# A Helical Minibinder for ATP:cob(I)alamin Adenosyltransferase

An arginine projects from a loop at the edge of this binding site, beside a basic helix and a stretch of mostly hydrophobic surface. The target is ATP:cob(I)alamin adenosyltransferase from Pseudomonadota, and the binder is an 84-residue protein with three helices. Every structure and binding effect described here comes from computation alone.

Target sequence: MHIDTRQFPLVWMSASGASNWESEFNKLLLQGERFVLLTREIPARDKESDNASRKQLALWLKVNRDQLKHVCAGSIVVVGSQAIALPLQAVLGPLSKAFGYPIRAVAERHLDAEISSLLKRRLD

Starting binder: MGERERERQRERNRRKGRRHMVRFRRNVRREFGDPDDLGEPNREFARTTIAVAEAAAASLSPAEFDEFERVLDRLLEMYLVALA

The two are predicted to dock like this:
Amino acid sequence: MHIDTRQFPLVWMSASGASNWESEFNKLLLQGERFVLLTREIPARDKESDNASRKQLALWLKVNRDQLKHVCAGSIVVVGSQAIALPLQAVLGPLSKAFGYPIRAVAERHLDAEISSLLKRRLD
Amino acid sequence: MGERERERQRERNRRKGRRHMVRFRRNVRREFGDPDDLGEPNREFARTTIAVAEAAAASLSPAEFDEFERVLDRLLEMYLVALA
């Protein structure tokens, strides 16, 4: 698993690659600047090696949820079809409420608009 | 597409959704314990997920439902553990 901060405040998460992603995430929390989490790749459960990555990410989210809600403007999962985004959004509603920030699913063509929307939400 | 073919497709999709939830519960129990021991946000998420999957089975094309199910499966385990 790898995170890419070169386009900050866009923080891309990737299931591929080995890295010190927990250290990088912890640095983002300590910086205290707002960012959007983005992913096209969610660790697959079908492989034993991917189970460890999913568990590590899930445990990091559990430990850091309270800090994360103060700096995360939102999270986006990029999907292949807008037709699945609507039902996914309904499933993501309870999660968004529990985490304290928007968790959205959008197709690629809507990605830029959704990023802009998330970065503006904190202005109220 | 005839009404009989549409109904057979909806039933196939509902069966896939039920099998998905069986696999999901088994995997969560193996890795993290009984899903019924999860806190309320996770229980509400599971309930909402089942209802949405059944509605999606009735409305999405087979290719769309397959993508929906893949994304949903990958999200469920991660978030239920994170909220436990």

Each mutant carries replacements in the binder and is compared with the reference, the best design so far.

## The hydrophobic face

The first mutant combines p.Phe24Thr, p.Phe45Met and p.Val71Ala. Phe24 has no lasting contact, while Phe45 rests on target Val91 and Val71 on target Leu88. The predicted outcome for binding is essentially no change. Met45 moves to target Leu95 and Ala71 still reaches Leu88, suggesting a surface that accepts different nonpolar shapes.

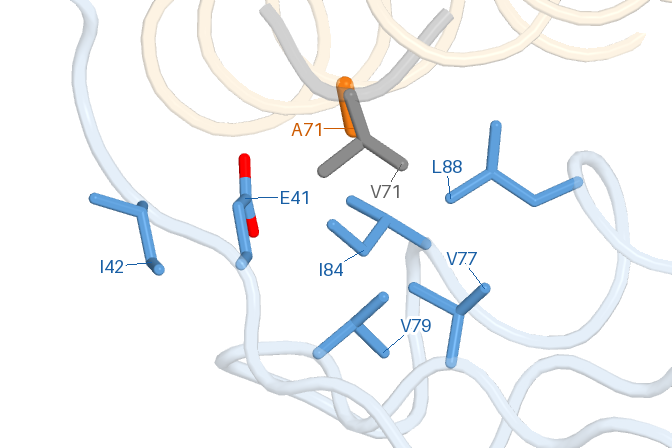
Replacement p.Val71Ala near target Val77 and Leu88, with the old side chain gray, the new one orange and target residues blue. Only one of the repeated predictions is pictured each time, with dashes for its possible hydrogen bonds; only those that persist from model to model count as bonds in the text.

Next come p.Phe24Ser, p.Phe45Tyr and p.Leu83Tyr, the last altering a leucine that touches target Ala98. When they are modeled, the complex is about as stable as before. Both tyrosines keep their predecessors' partners, and Tyr83 adds a hydrogen bond to the backbone of target Pro94, perhaps merely replacing one with water.

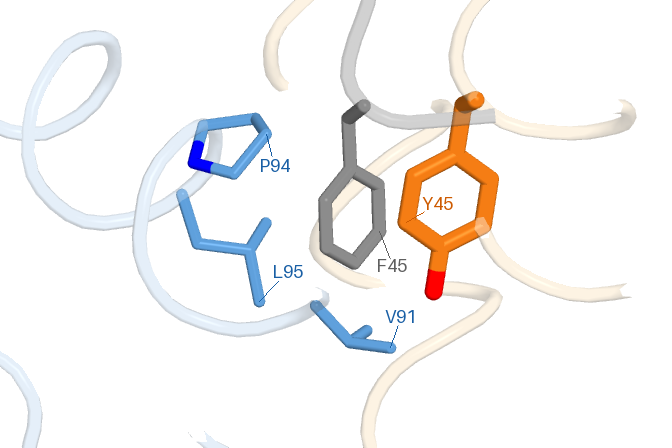
Replacement p.Phe45Tyr beside target Val91, Pro94 and Leu95.

The set p.Phe24Leu, p.Phe32Asp and p.Leu83Pro alters that same leucine and two phenylalanines without steady contacts. What it does is leave predicted binding much as it was. None of the new residues engages the target, and binder Ala84 loses its backbone hydrogen bond to target Lys62, so the binder's tip seems to contribute little.

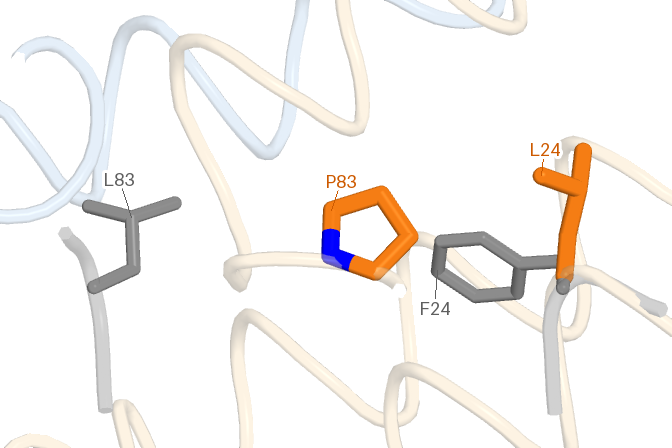
Replacements p.Leu83Pro and p.Phe24Leu, with the old binder laid onto the new pose.

Another mutant carries p.Leu60Arg, p.Glu64Tyr and p.Leu75Phe. The leucines meet target Ala83 and Leu92, respectively, and Glu64 grazes target Ser81, Ala83 and Ile84. The outcome is a steep decline in predicted binding. No reliable pose emerges, so contacts cannot explain the loss.

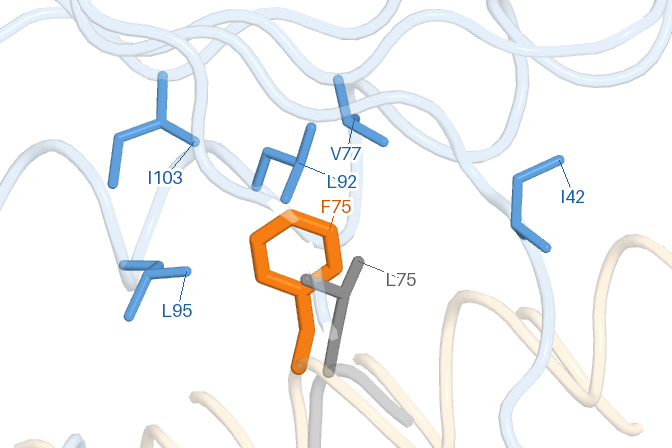
Replacement p.Leu75Phe among target Ile42, Val77, Leu92 and Leu95.

## The basic helix and the arginine loop

Binder Ala82 touches target Phe99. When p.Ala82Gln is modeled alone, the complex is stabilized, and this mutant becomes the reference. Gln82 keeps Phe99 and also lies against target Lys62; the longer side chain probably covers surface that a methyl group cannot reach.

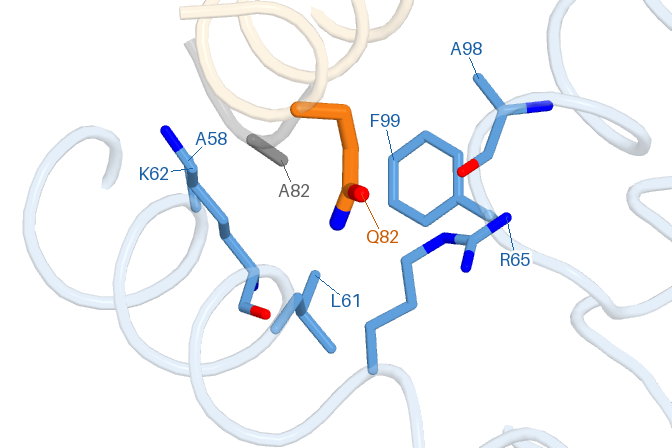
Replacement p.Ala82Gln near target Lys62, Ala98 and Phe99.

The replacements p.Thr48Leu, p.Phe68Leu and p.Arg74Phe follow. Thr48 brushes target Ala90, Phe68 covers target Pro87 and Leu88, and Arg74 lies against target Ile42 and the similarly charged Arg54. What the trio does is greatly boost predicted binding, and it is carried forward. Leu48 meets target Val91, Leu68 adds target Ile84, and Phe74 nestles among target Ile42, Pro43, Arg54 and Leu57. Trading charge repulsion for aromatic packing is a plausible cause, although no replacement is isolated.

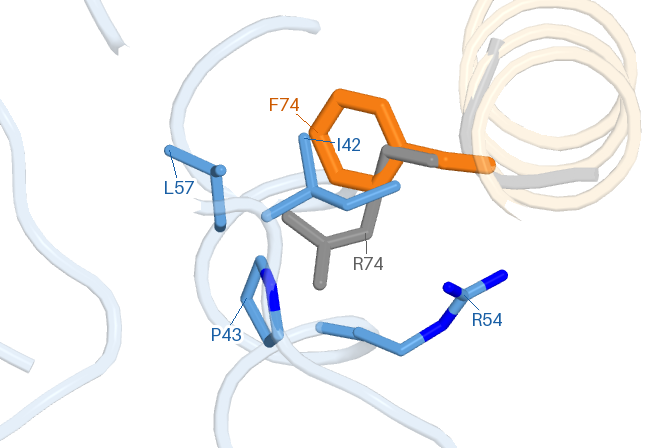
Replacement p.Arg74Phe among target Ile42, Pro43, Arg54 and Leu57.

The binder now receives p.Asp73Glu, p.Glu77Asp and p.Ala84Trp. Both original acids form salt bridges with target Arg45 and Arg54, Glu77 also pairs with target Lys55, and Ala84 has its backbone bond to target Lys62. The predicted outcome is a decline in binding. Trp84 keeps that bond, but Glu73 loses Arg54, Asp77 loses Lys55, and binder Phe74 leaves target Pro43 and Leu57. Preserving charge while changing size may disturb the neighboring packing.

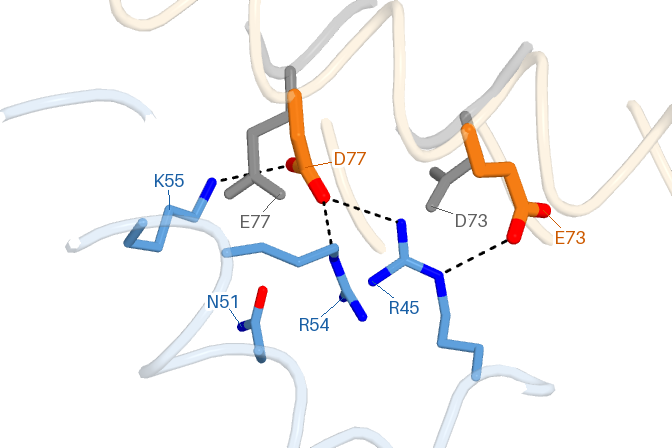
Replacements p.Glu77Asp and p.Asp73Glu facing target Arg45, Arg54 and Lys55.

The next mutant joins p.Val52Ala, p.Asp73Phe and p.Leu83Gln. Val52 touches target Pro87, Asp73 bridges the two target arginines, and Leu83 touches target Ala98. When it is modeled, the complex is stabilized, giving a new reference. Phe73 lies against target Arg45, while Ala52 and Gln83 make only glancing contact. Binder Arg70 settles on target Ile42 and Pro43, hydrogen bonding to the Ile42 backbone. This added grip on the loop, possibly with a cation–π interaction at Arg45, may outweigh the lost salt bridges.

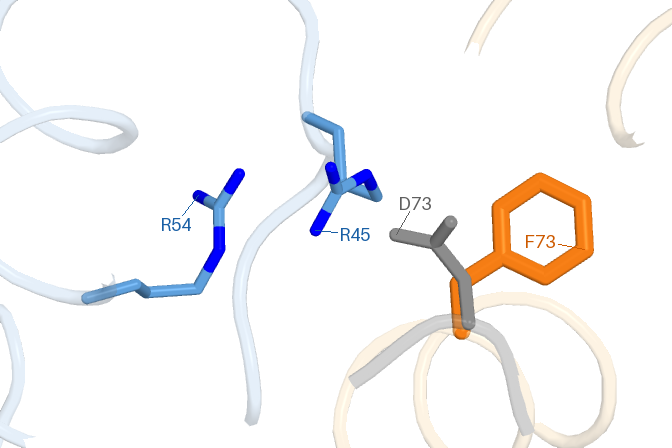
Replacement p.Asp73Phe beside target Arg45 and Arg54.

## The two ends of the hydrophobic face

Binder Glu64 and Glu67 both touch target Ile84, and Glu67 also meets target Val79 and hydrogen bonds to the backbone of target Gly80. Binder Tyr79 covers target Leu95 and Ala98. What p.Glu64Phe, p.Glu67Ile and p.Tyr79Phe do together is sharply reduce predicted binding. Phe64 keeps Ile84, but Ile67 scarcely engages, and the pose shifts, taking binder Phe45 and Phe79 onto target Ala98 and Phe99. The lost hydrogen bond may be what holds the helices in register.

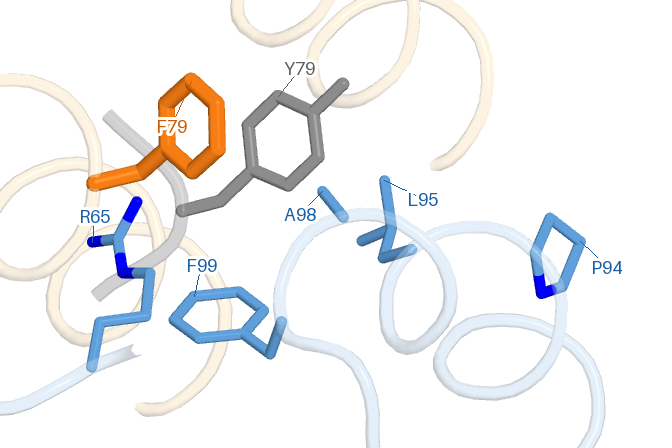
Replacement p.Tyr79Phe near target Leu95, Ala98 and Phe99.

A single change, p.Leu60Phe, enlarges a loop residue resting on target Ala83. The predicted outcome for binding is no appreciable change. The ring adds target Ile84 and Pro87, but binder Glu64 and Glu67 each give up some packing, which may cancel the gain.

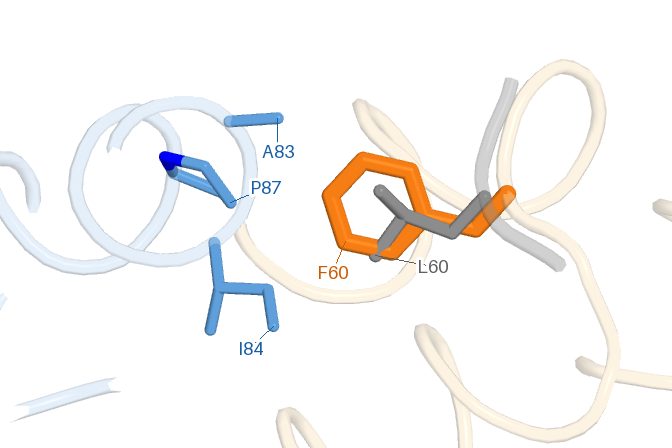
Replacement p.Leu60Phe beside target Ala83, Ile84 and Pro87.

At the other end, p.Tyr79Met removes the ring over target Leu95 and Ala98. When it is modeled, the complex is largely unaffected. Methionine keeps both partners and adds target Pro94, although binder Arg70 releases target Ile42 and Pro43. A flexible nonpolar chain apparently serves as well as a ring.

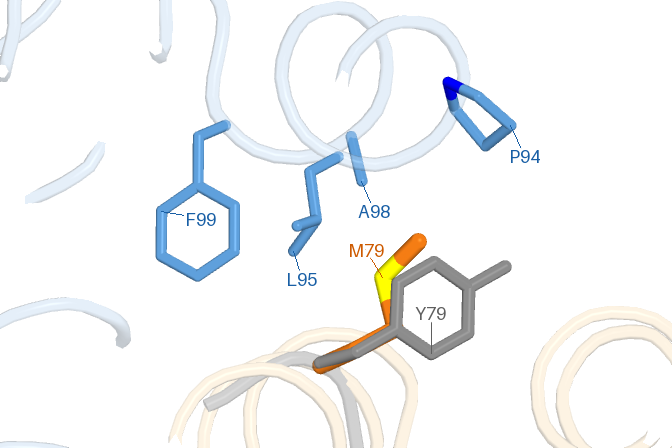
Replacement p.Tyr79Met near target Pro94, Leu95 and Ala98.

## The charged rim and adjoining core

Binder Arg70 lies along target Ile42, Pro43 and Ala44, Glu77 pairs with target Arg45 and Arg54, and Ala84 bonds to target Lys62. What p.Arg70Leu, p.Glu77Tyr and p.Ala84Met do is leave predicted binding about level. Leu70 retains Ile42 and Ala44, Met84 keeps the backbone bond, and Tyr77 covers target Arg54, Lys55 and Ala58. New salt bridges from binder Glu31 and Glu69 to the target arginines may compensate for the missing acid.

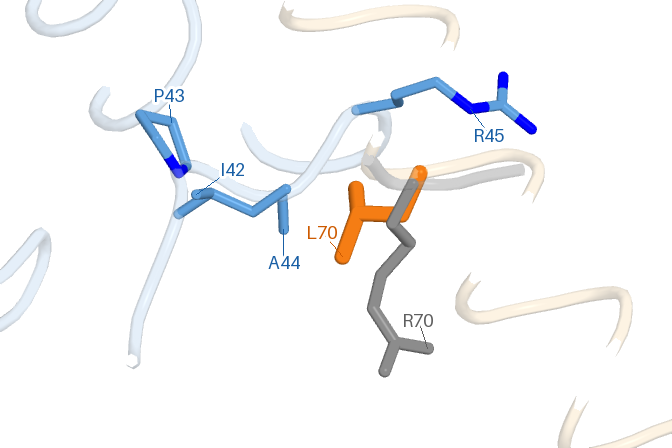
Replacement p.Arg70Leu along target Ile42, Pro43, Ala44 and Arg45.

The binder then takes p.Phe45Tyr, p.Glu69Gln and p.Gln82Glu. Phe45 spans target Val91, Pro94 and Leu95, Glu69 has no regular partner, and Gln82 contacts target Lys62, Ala98 and Phe99. The computed outcome is little change in binding. Tyr45 hydrogen bonds to the Val91 backbone but leaves Leu95, and Glu82 trades Lys62 for a salt bridge with target Arg65. These exchanges appear to balance.

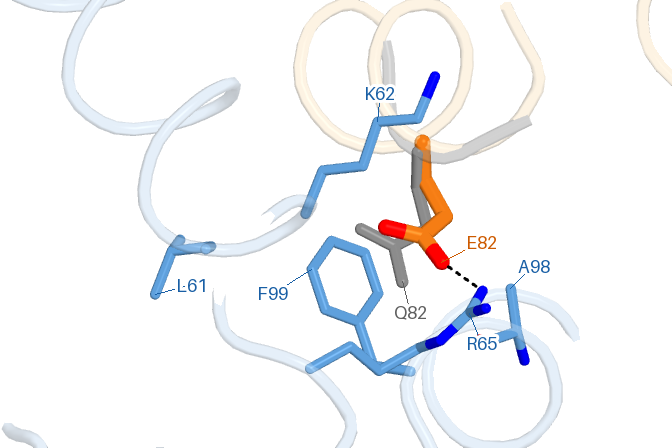
Replacement p.Gln82Glu near target Lys62, Arg65 and Phe99.

Binder Phe32 now rests on target Arg45, Ala56 on target Pro87, and Leu72 on target Leu88 and Val91. When p.Phe32Asp, p.Ala56Gly and p.Leu72Phe are modeled, the complex is strongly destabilized. Asp32 loses contact, Gly56 only skims Pro87, and binder Glu77 parts from Arg45, while Phe72 keeps the leucine's partners. Aspartate is tolerated in the earlier mutant, where position 32 has no contact to lose. Here lost packing, a helix loosened by glycine or crowding by Phe72 could each contribute.

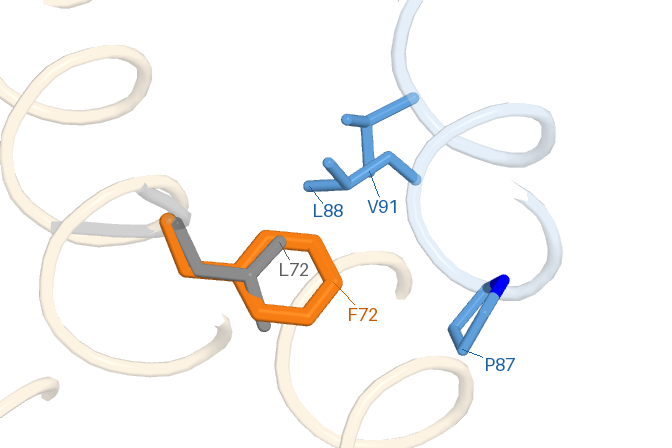
Replacement p.Leu72Phe beside target Pro87, Leu88 and Val91.

Binder Glu31 pairs with target Arg45, Phe45 covers the patch around target Val91, and Val81 touches target Ala58 and Leu59. What p.Glu31Gln, p.Phe45Tyr and p.Val81Phe do is leave expected binding roughly as it was. Gln31 holds Arg45 by a hydrogen bond, Tyr45 keeps its patch, and Phe81 meets target Lys55 and Ala58. Each seems to offer a comparable substitute.

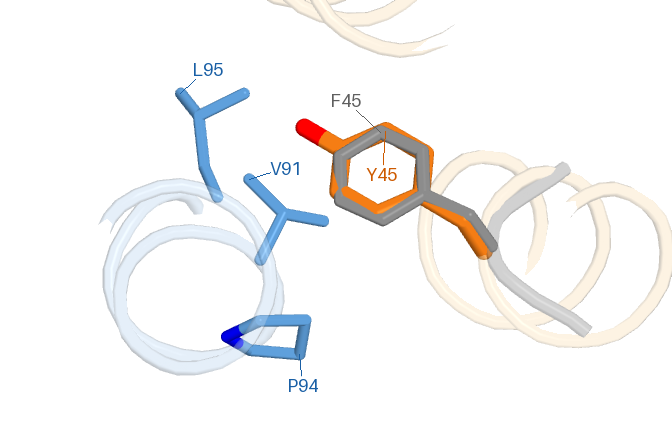
Replacement p.Phe45Tyr over target Val91, Pro94 and Leu95.

The changes p.Leu75Thr, p.Met78Ile and p.Val81Glu are made together. Leu75 touches target Leu95, Met78 spans target Ala58 and Phe99, and Val81 rests on target Ala58 and Leu59. The predicted outcome for binding is no real change. Those contacts persist, Ile78 adds target Leu61 and Leu95, and Glu81 forms a salt bridge with target Lys62. Binder Gln82, however, loses target Lys62 and Ala98, possibly offsetting the additions.

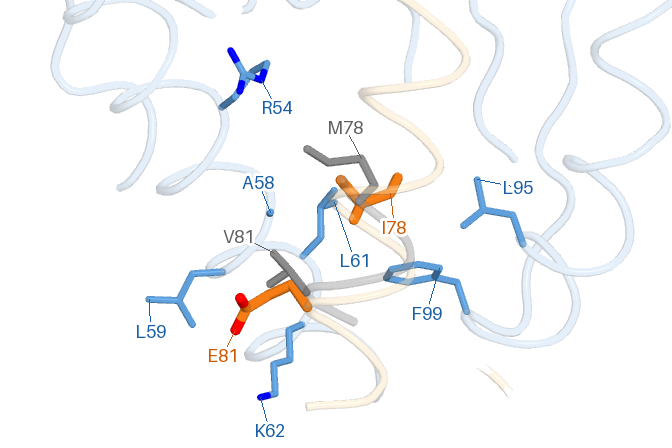
Replacements p.Met78Ile and p.Val81Glu near target Ala58, Leu61, Lys62 and Phe99.

## What the target asks of a binder

The best design carries p.Thr48Leu, p.Val52Ala, p.Phe68Leu, p.Asp73Phe, p.Arg74Phe, p.Ala82Gln and p.Leu83Gln. It is predicted to bind far better than the starting binder, with a confidently modeled interface.

Final binder: MGERERERQRERNRRKGRRHMVRFRRNVRREFGDPDDLGEPNREFARLTIAAAEAAAASLSPAEFDELERVLFFLLEMYLVQQA

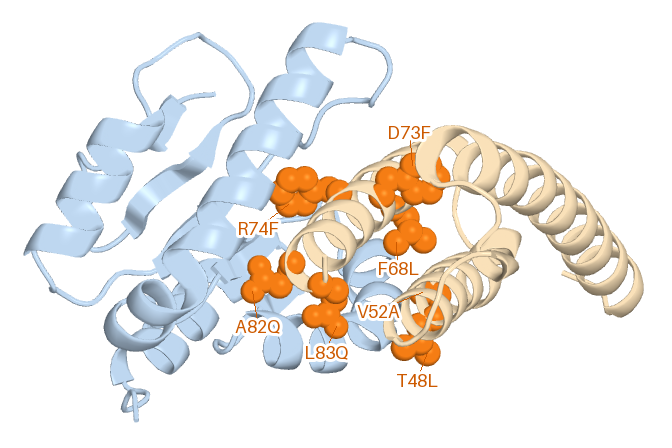
The whole final complex, with the target pale blue, the binder pale orange and side chains that differ from the start as orange spheres.

The predictions favor an interface carried by the binder's third helix. Its nonpolar side chains at 68, 71, 72, 75, 78 and 79, supported by Phe45 on the second helix, cover the target face from Ile84 to Phe99. Toward target Arg45 and Arg54, the favored combination has phenylalanines at 73 and 74, each introduced alongside other replacements, with acids nearby. Position 82 prefers a long polar side chain to alanine, the only gain traced to a single replacement.

Binder positions 45, 81 and 83 accept varied chemistry, and extra contacts alone often bring no predicted benefit. The warnings come from combined replacements and are therefore tentative: avoid a positive charge at 74, a shortened acid at 77, aromatic bulk at 64, 72 or 75, glycine at 56, and loss of the hydrogen bond between binder Glu67 and target Gly80.